# Mutating a nanobody against a bacterial maturase

The target is a bacterial maturase: MRWSDKAFAEFKRRVRKLTGRSWGVSMEYRFEKLAEYLRGWVGYFGISEYYRPIPEIDHWLRRRVRMCYLKRWRWCRTKVRELVKLGTNLRLAISIGLSRKGPYRLAKTLATQSGMTNKWLKDQGLLSVKELWVNIHYPATAR

The starting nanobody, numbered sequentially like the target: DVQLQASGGGSVQAGGSLRLSCVASQNITDLNPMGWYRQVPGSQRERVALIFDDLIEYAGSVEGRFTISRDNAKNSIYLQMNNLKPEDSAVYYCRAYIRGNYWGQGTQVTVSS

Predicted complex (target, then binder):
Amino acid sequence: MRWSDKAFAEFKRRVRKLTGRSWGVSMEYRFEKLAEYLRGWVGYFGISEYYRPIPEIDHWLRRRVRMCYLKRWRWCRTKVRELVKLGTNLRLAISIGLSRKGPYRLAKTLATQSGMTNKWLKDQGLLSVKELWVNIHYPATAR
Amino acid sequence: DVQLQASGGGSVQAGGSLRLSCVASQNITDLNPMGWYRQVPGSQRERVALIFDDLIEYAGSVEGRFTISRDNAKNSIYLQMNNLKPEDSAVYYCRAYIRGNYWGQGTQVTVSS
């Protein structure tokens, strides 16, 4: 079984809504709603084949969430402070804070990713489609 | 239709090492989840190690001692088992997801004290 093009387009539409930068909820609430949707979607469709590369989906999802954080850090000095706290090199953090690029473009940069790592995002509550899929198809015990 | 050929089992003294191999009959990529399970008589198969893209997971009882690896050019995965213990004795099965789940026939690992 695999995703249809229509089902995948709807998945992306729903994720875009839940990661919308103008949706004014806490990140904690956003992760809660993302978790509900991702678990339901993976569980309902029972992803058994790769319609699109699952790692590519997780990369896109993480980029969307990084965008949300960058949008919330409205000021140059806030972006610099928060990225340095997360481990980004100071010079690179300053380049992000001074940039005129929008938060979605900035979310793709290595400077942003060096602070908001995959591990840090997971610790904040972001689920991985890859891990959800693995838990369905590679359970801890099997018959 | 996919076939998986597991090999490399055998008998070894406690503290020893073995390397299991599993060869798939079709081309594999990093996007094909693969792993190793083991089974003792009377129990279900238990996941020992998993590899899927950059995701690698181990059972807690083998972490630090076992290493899973993949060589897509050889359509193979491997399980390097170090510091073996008698409780590691089991039939080891490889498993692959290639448009469905497939199991190898298993290879016996016996660790004597």

All structures and binding changes described here are computational predictions rather than experimental observations.

## Aspartate 53 to valine

Changing the nanobody's aspartate 53 to valine, in CDR2, makes predicted binding much weaker. In the starting design, our template, Asp53 rests against the target's Pro55 and forms a salt bridge with its Lys130. The mutant cannot be placed reliably, but losing that charge pair is a plausible cause.

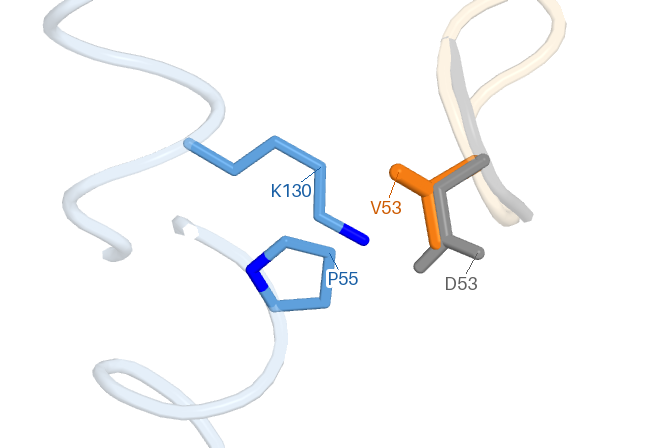
Aspartate 53 to valine, overlaid on the template's pose near target Pro55 and Lys130, with the old side chain gray, the new one orange and target residues blue. Each close-up shows one of several predicted models, with close polar atoms joined by dashes; the text counts only contacts that most of the models share.

## Leucine 31 to isoleucine

With leucine 31 to isoleucine in CDR1, predicted affinity is essentially unchanged. Leu31 lies against target Pro53 and Pro55, and its backbone hydrogen-bonds to Tyr50, whereas isoleucine only grazes Tyr50. The nanobody's Asp53 also loses its salt bridge, but new contacts with target His137 and Tyr138 may compensate. The template stays.

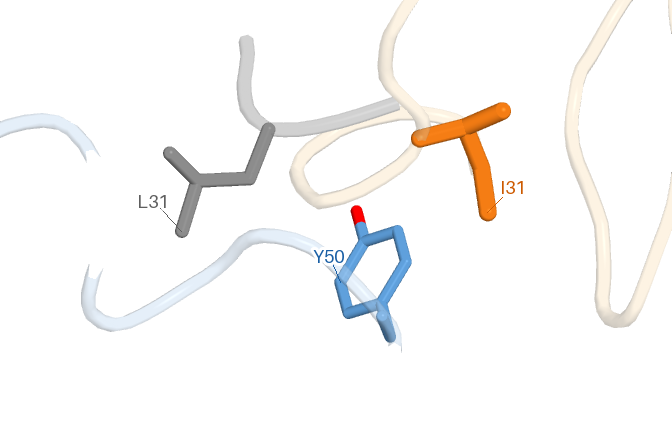
Leucine 31 to isoleucine beside target Tyr50, with the template overlaid on the mutant's pose.

## Leucine 55 to phenylalanine and arginine 95 to leucine

This mutant, pairing leucine 55 to phenylalanine in CDR2 with arginine 95 to leucine in CDR3, is predicted to bind worse. In the template, Leu55 leans on target Lys130, while Arg95 hydrogen-bonds to the His137 backbone and sits against Tyr138. Leucine cannot supply arginine's side-chain hydrogen bonds, but the pose is uncertain and either mutation could be responsible.

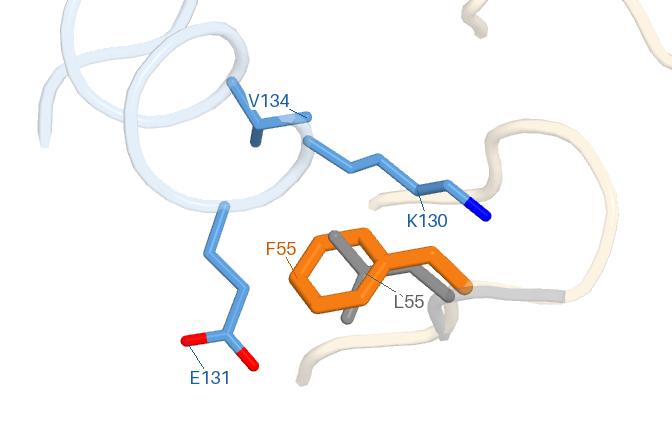
Leucine 55 to phenylalanine near target Lys130, Glu131 and Val134.

## Leucine 55 to phenylalanine and tyrosine 97 to phenylalanine

Combining leucine 55 to phenylalanine with tyrosine 97 to phenylalanine is expected to reduce affinity. The template's Tyr97, in CDR3, touches target Trp133, His137 and Tyr138 and hydrogen-bonds to the Ser48 backbone. No dependable pose emerges, so the cost could lie in the missing hydroxyl or in the bulkier residue at 55.

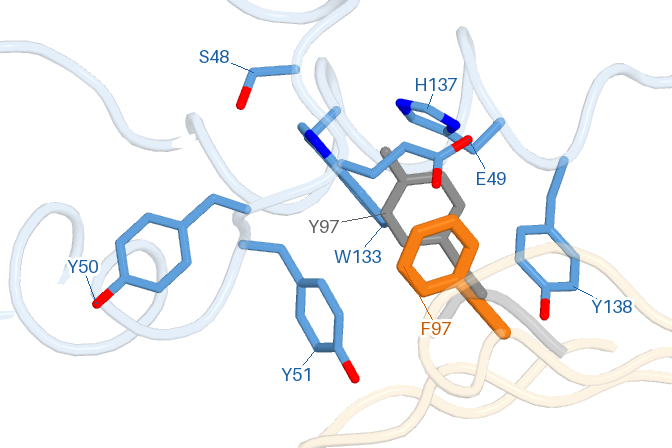
Tyrosine 97 to phenylalanine among target residues including Ser48, Trp133, His137 and Tyr138.

## Asparagine 32 to phenylalanine

Predicted binding stays about level after asparagine 32 to phenylalanine in CDR1. Asn32 has no consistent partner, and the new ring settles against target Tyr51. Meanwhile, the backbone of the nanobody's Arg95 loses a hydrogen bond to target Tyr138, perhaps cancelling the gain. The mutation is not kept.

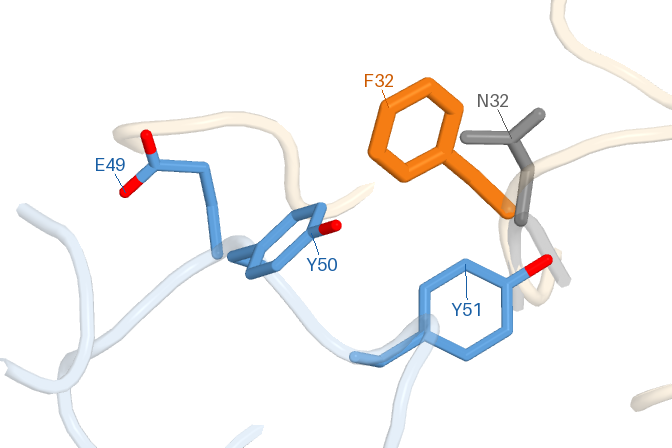
Asparagine 32 to phenylalanine beside target Glu49, Tyr50 and Tyr51.

## Glycine 35 to glutamine

Predicted affinity is lower with glycine 35 to glutamine, at the end of CDR1. Glycine only brushes target Tyr138. The mutant's placement is unresolved, though a polar amide may be poorly suited to the space beside that ring.

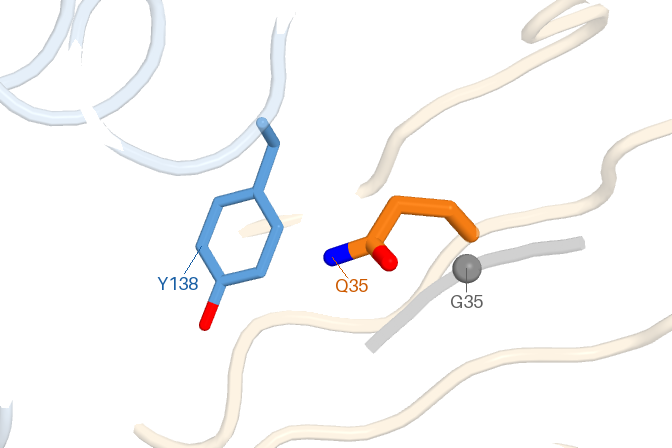
Glycine 35 to glutamine next to target Tyr138.

## Aspartate 53 to glycine and aspartate 54 to tyrosine

Together, aspartate 53 to glycine and aspartate 54 to tyrosine are expected to reduce affinity sharply. Both CDR2 aspartates form salt bridges with target Lys130, and neither replacement is charged. Although there is no trustworthy pose to inspect, the result suggests again that this lysine needs acidic partners.

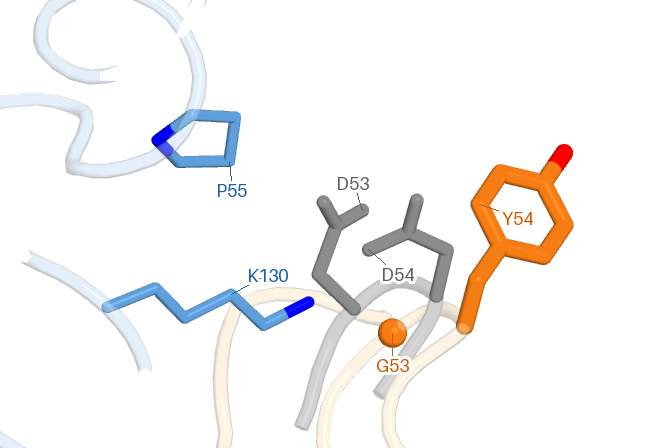
Aspartate 53 to glycine and aspartate 54 to tyrosine near target Pro55 and Lys130.

## Glycine 35 to tyrosine, aspartate 54 to tyrosine and leucine 55 to aspartate

The mutant carrying glycine 35 to tyrosine, aspartate 54 to tyrosine and leucine 55 to aspartate is predicted to bind far more weakly. It adds a large ring near target Tyr138 and shifts a negative charge one place along CDR2, replacing both a salt-bridge partner and a hydrophobic neighbor of target Lys130. Its pose is unreliable, and the three effects cannot be separated.

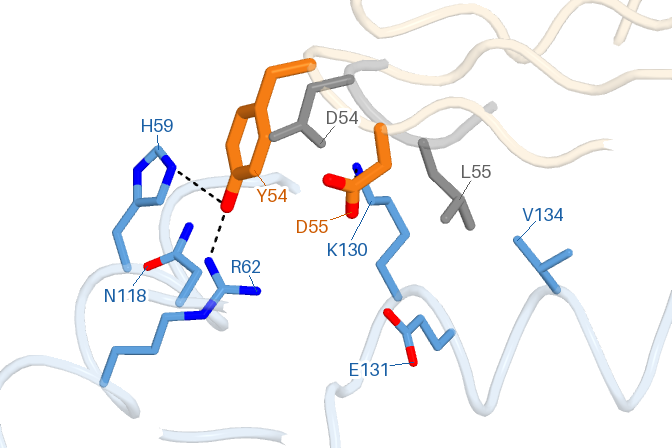
Aspartate 54 to tyrosine and leucine 55 to aspartate near target residues including Arg62, Lys130 and Glu131.

## Leucine 31 to phenylalanine, proline 33 to isoleucine and phenylalanine 52 to asparagine

Leucine 31 to phenylalanine, proline 33 to isoleucine and phenylalanine 52 to asparagine jointly give much lower predicted affinity. In the template, CDR1's Pro33 nestles against target Trp133 and Tyr138, and CDR2's Phe52 covers Lys130, Trp133 and Val134. The model cannot settle on a pose, but a small polar residue at 52 and a loop without its rigid proline could both disturb this hydrophobic patch.

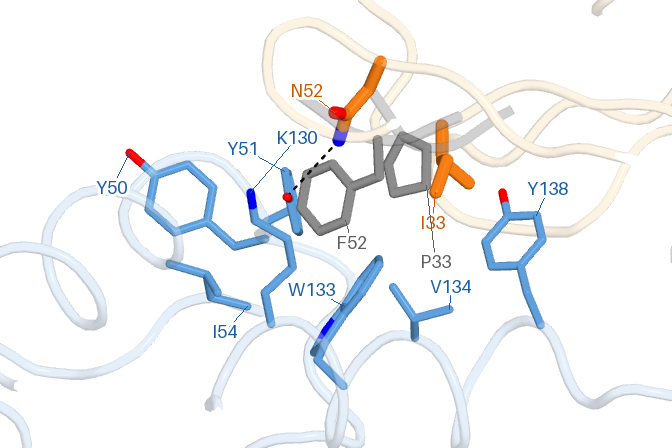
Proline 33 to isoleucine and phenylalanine 52 to asparagine near target residues including Trp133, Val134 and Tyr138.

## Proline 33 to tyrosine, methionine 34 to aspartate and phenylalanine 52 to isoleucine

With proline 33 to tyrosine, methionine 34 to aspartate and phenylalanine 52 to isoleucine, the nanobody is predicted to bind far worse. The proline and aromatic ring facing target Trp133 are again replaced. Met34 hardly reaches target Tyr138, but this position usually points into a nanobody's core, where charge is costly. With the pose in doubt, these explanations remain tentative.

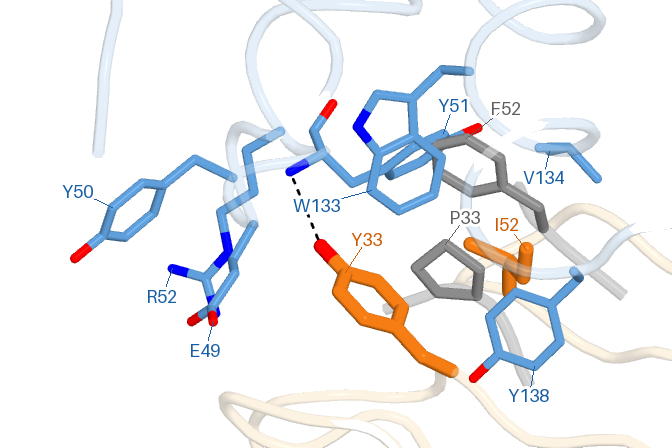
Proline 33 to tyrosine and phenylalanine 52 to isoleucine near target residues including Tyr51, Trp133 and Tyr138.

## Glycine 35 to leucine

Glycine 35 to leucine is expected to enhance affinity. Leucine packs against target Tyr138, which glycine scarcely reached, and its nonpolar side chain probably suits the ring better than glutamine's amide. The nanobody's Asn101 gains a hydrogen bond and packing with the same tyrosine, and its Tyr97 bonds to target Glu49, although Pro33, Leu50 and Arg95 give up some contacts. This mutant becomes the template.

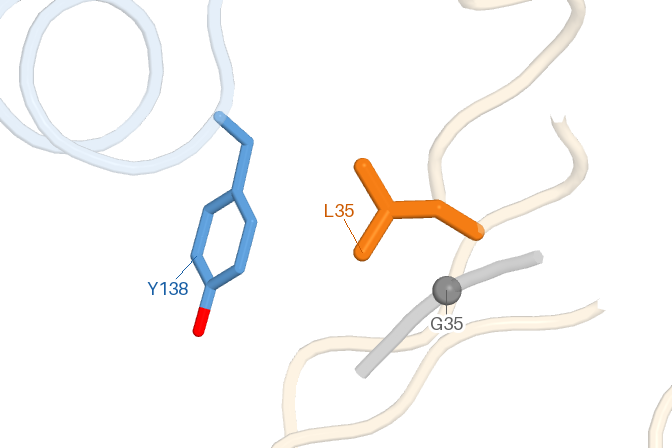
Glycine 35 to leucine next to target Tyr138.

## Asparagine 101 to leucine

Predicted binding is weaker after asparagine 101 to leucine in CDR3. Leucine still touches target Tyr138 but cannot reproduce asparagine's hydrogen bond, and the nanobody's Arg95 no longer rests on the ring. Tyr138 seems to need a polar partner as well as hydrophobic cover, so Asn101 stays.

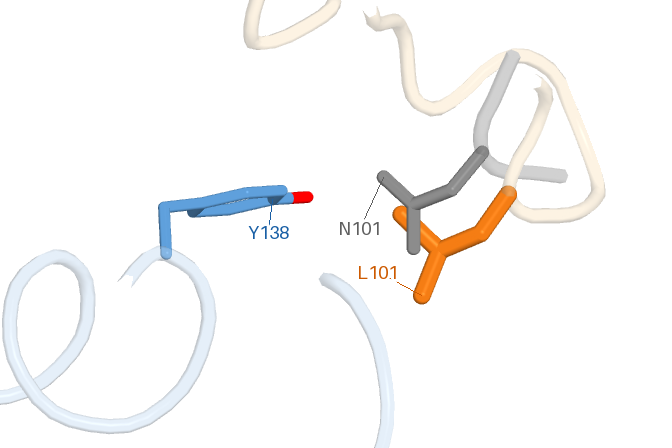
Asparagine 101 to leucine beside target Tyr138.

## Aspartate 53 to glutamine and leucine 55 to phenylalanine

Predicted affinity is far lower when aspartate 53 to glutamine accompanies leucine 55 to phenylalanine. Glutamine is polar but cannot form a salt bridge with target Lys130, and the ring may fit poorly where Leu55 now meets target Lys130, Glu131 and Val134. The pose is again uncertain. Every mutant containing Phe55 has fared poorly, though none tests it alone.

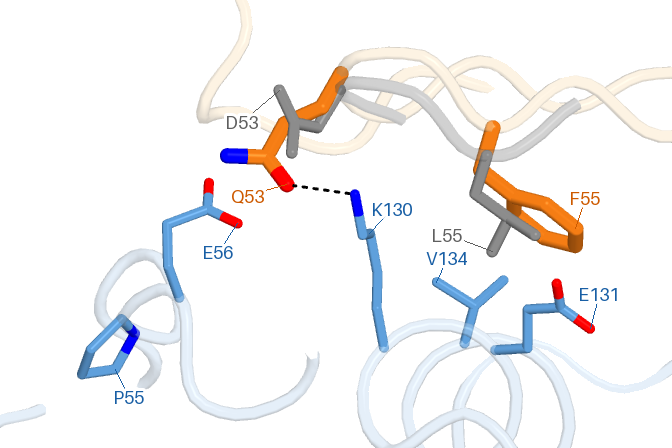
Aspartate 53 to glutamine and leucine 55 to phenylalanine near target residues including Pro55, Lys130 and Val134.

## Leucine 31 to serine and glutamate 57 to arginine

The mutant with leucine 31 to serine and glutamate 57 to arginine is predicted to bind more tightly. CDR2's Glu57 sits close to the like-charged target Glu131, whereas arginine forms a salt bridge there and hydrogen-bonds to Asn135. Ser31 makes only faint contact, losing the backbone hydrogen bond that Leu31 makes to target Tyr51 in this template. The nanobody's Phe52 also gains contact with target Ile54 and Pro55, while its Tyr37 and Tyr97 lose hydrogen bonds. Charge reversal is an appealing explanation, but it is not tested separately. Both mutations enter the template.

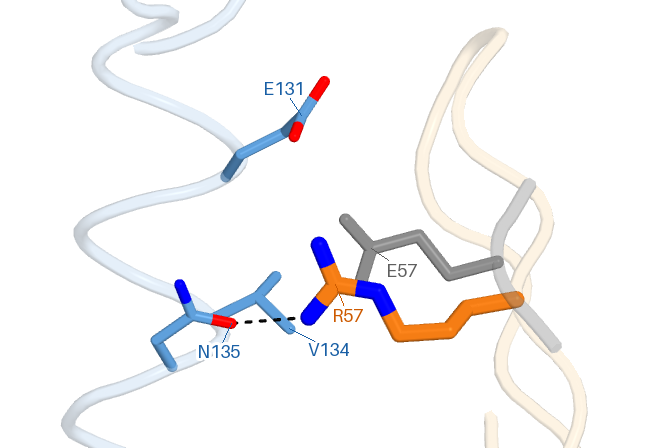
Glutamate 57 to arginine near target Glu131, Val134 and Asn135.

## Asparagine 32 to aspartate, phenylalanine 52 to tryptophan and tyrosine 97 to lysine

Predicted binding is much stronger with asparagine 32 to aspartate, phenylalanine 52 to tryptophan and tyrosine 97 to lysine. Asp32 keeps the hydrogen bond that Asn32 now makes to target Tyr51 and adds a salt bridge with Arg52. Trp52 retains phenylalanine's contacts and extends to target Tyr51. Where Tyr97 simply lies against that tyrosine, Lys97 also hydrogen-bonds to it through the backbone, reaches target Trp133 and forms a salt bridge with Glu49. Matched charges and broader packing probably both help, though their shares are unknown. All three mutations are kept.

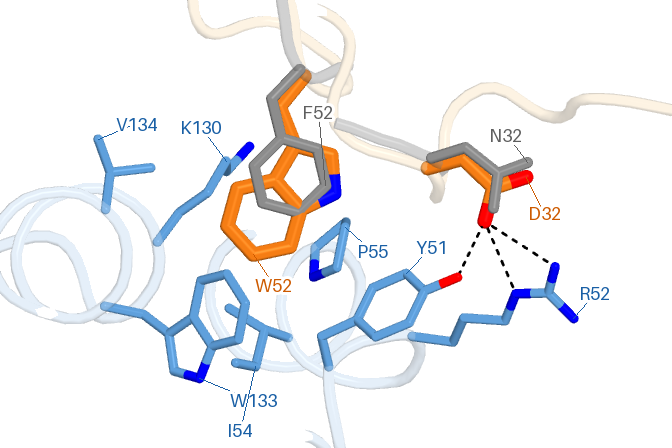
Asparagine 32 to aspartate and phenylalanine 52 to tryptophan among target residues including Tyr51, Arg52 and Trp133.

## What the target asks of a binder

This last mutant is the best overall, with a confidently modelled interface and far higher predicted affinity than the starting nanobody: DVQLQASGGGSVQAGGSLRLSCVASQNITDSDPMLWYRQVPGSQRERVALIWDDLIRYAGSVEGRFTISRDNAKNSIYLQMNNLKPEDSAVYYCRAKIRGNYWGQGTQVTVSS

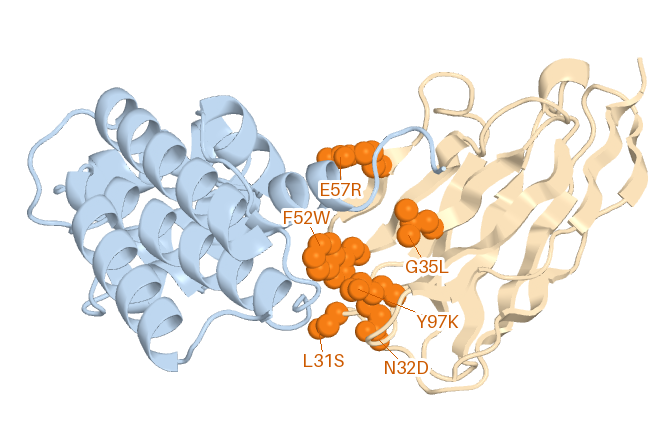
The final complex, with the target pale blue, the nanobody pale orange and side chains that differ from the start as orange spheres.

The predictions favor hydrophobic packing ringed by complementary charges. A large aromatic at nanobody position 52 spans target Tyr51, Ile54, Pro55, Trp133 and Val134. Target Tyr138 is best served by the nanobody's Pro33, Leu35, Leu50 and Arg95, with a hydrogen bond from Asn101. Unchanged framework residues, including Gln44, Arg45 and Arg47, hold the target's tail, largely through hydrogen bonds.

Around this core, the favored design uses aspartates at 53 and 54 for target Lys130, aspartate at 32 for Arg52, arginine at 57 for Glu131 and lysine at 97 for Glu49. Position 31 appears comparatively tolerant.

The predictions argue against neutralizing Asp53, placing glutamine at 35 or removing the polar group at 101. With less certainty, since these changes appear only in combinations, they also disfavor replacing Pro33 or Asp54, shrinking residue 52, putting phenylalanine at 55 and leaving an acid opposite target Glu131.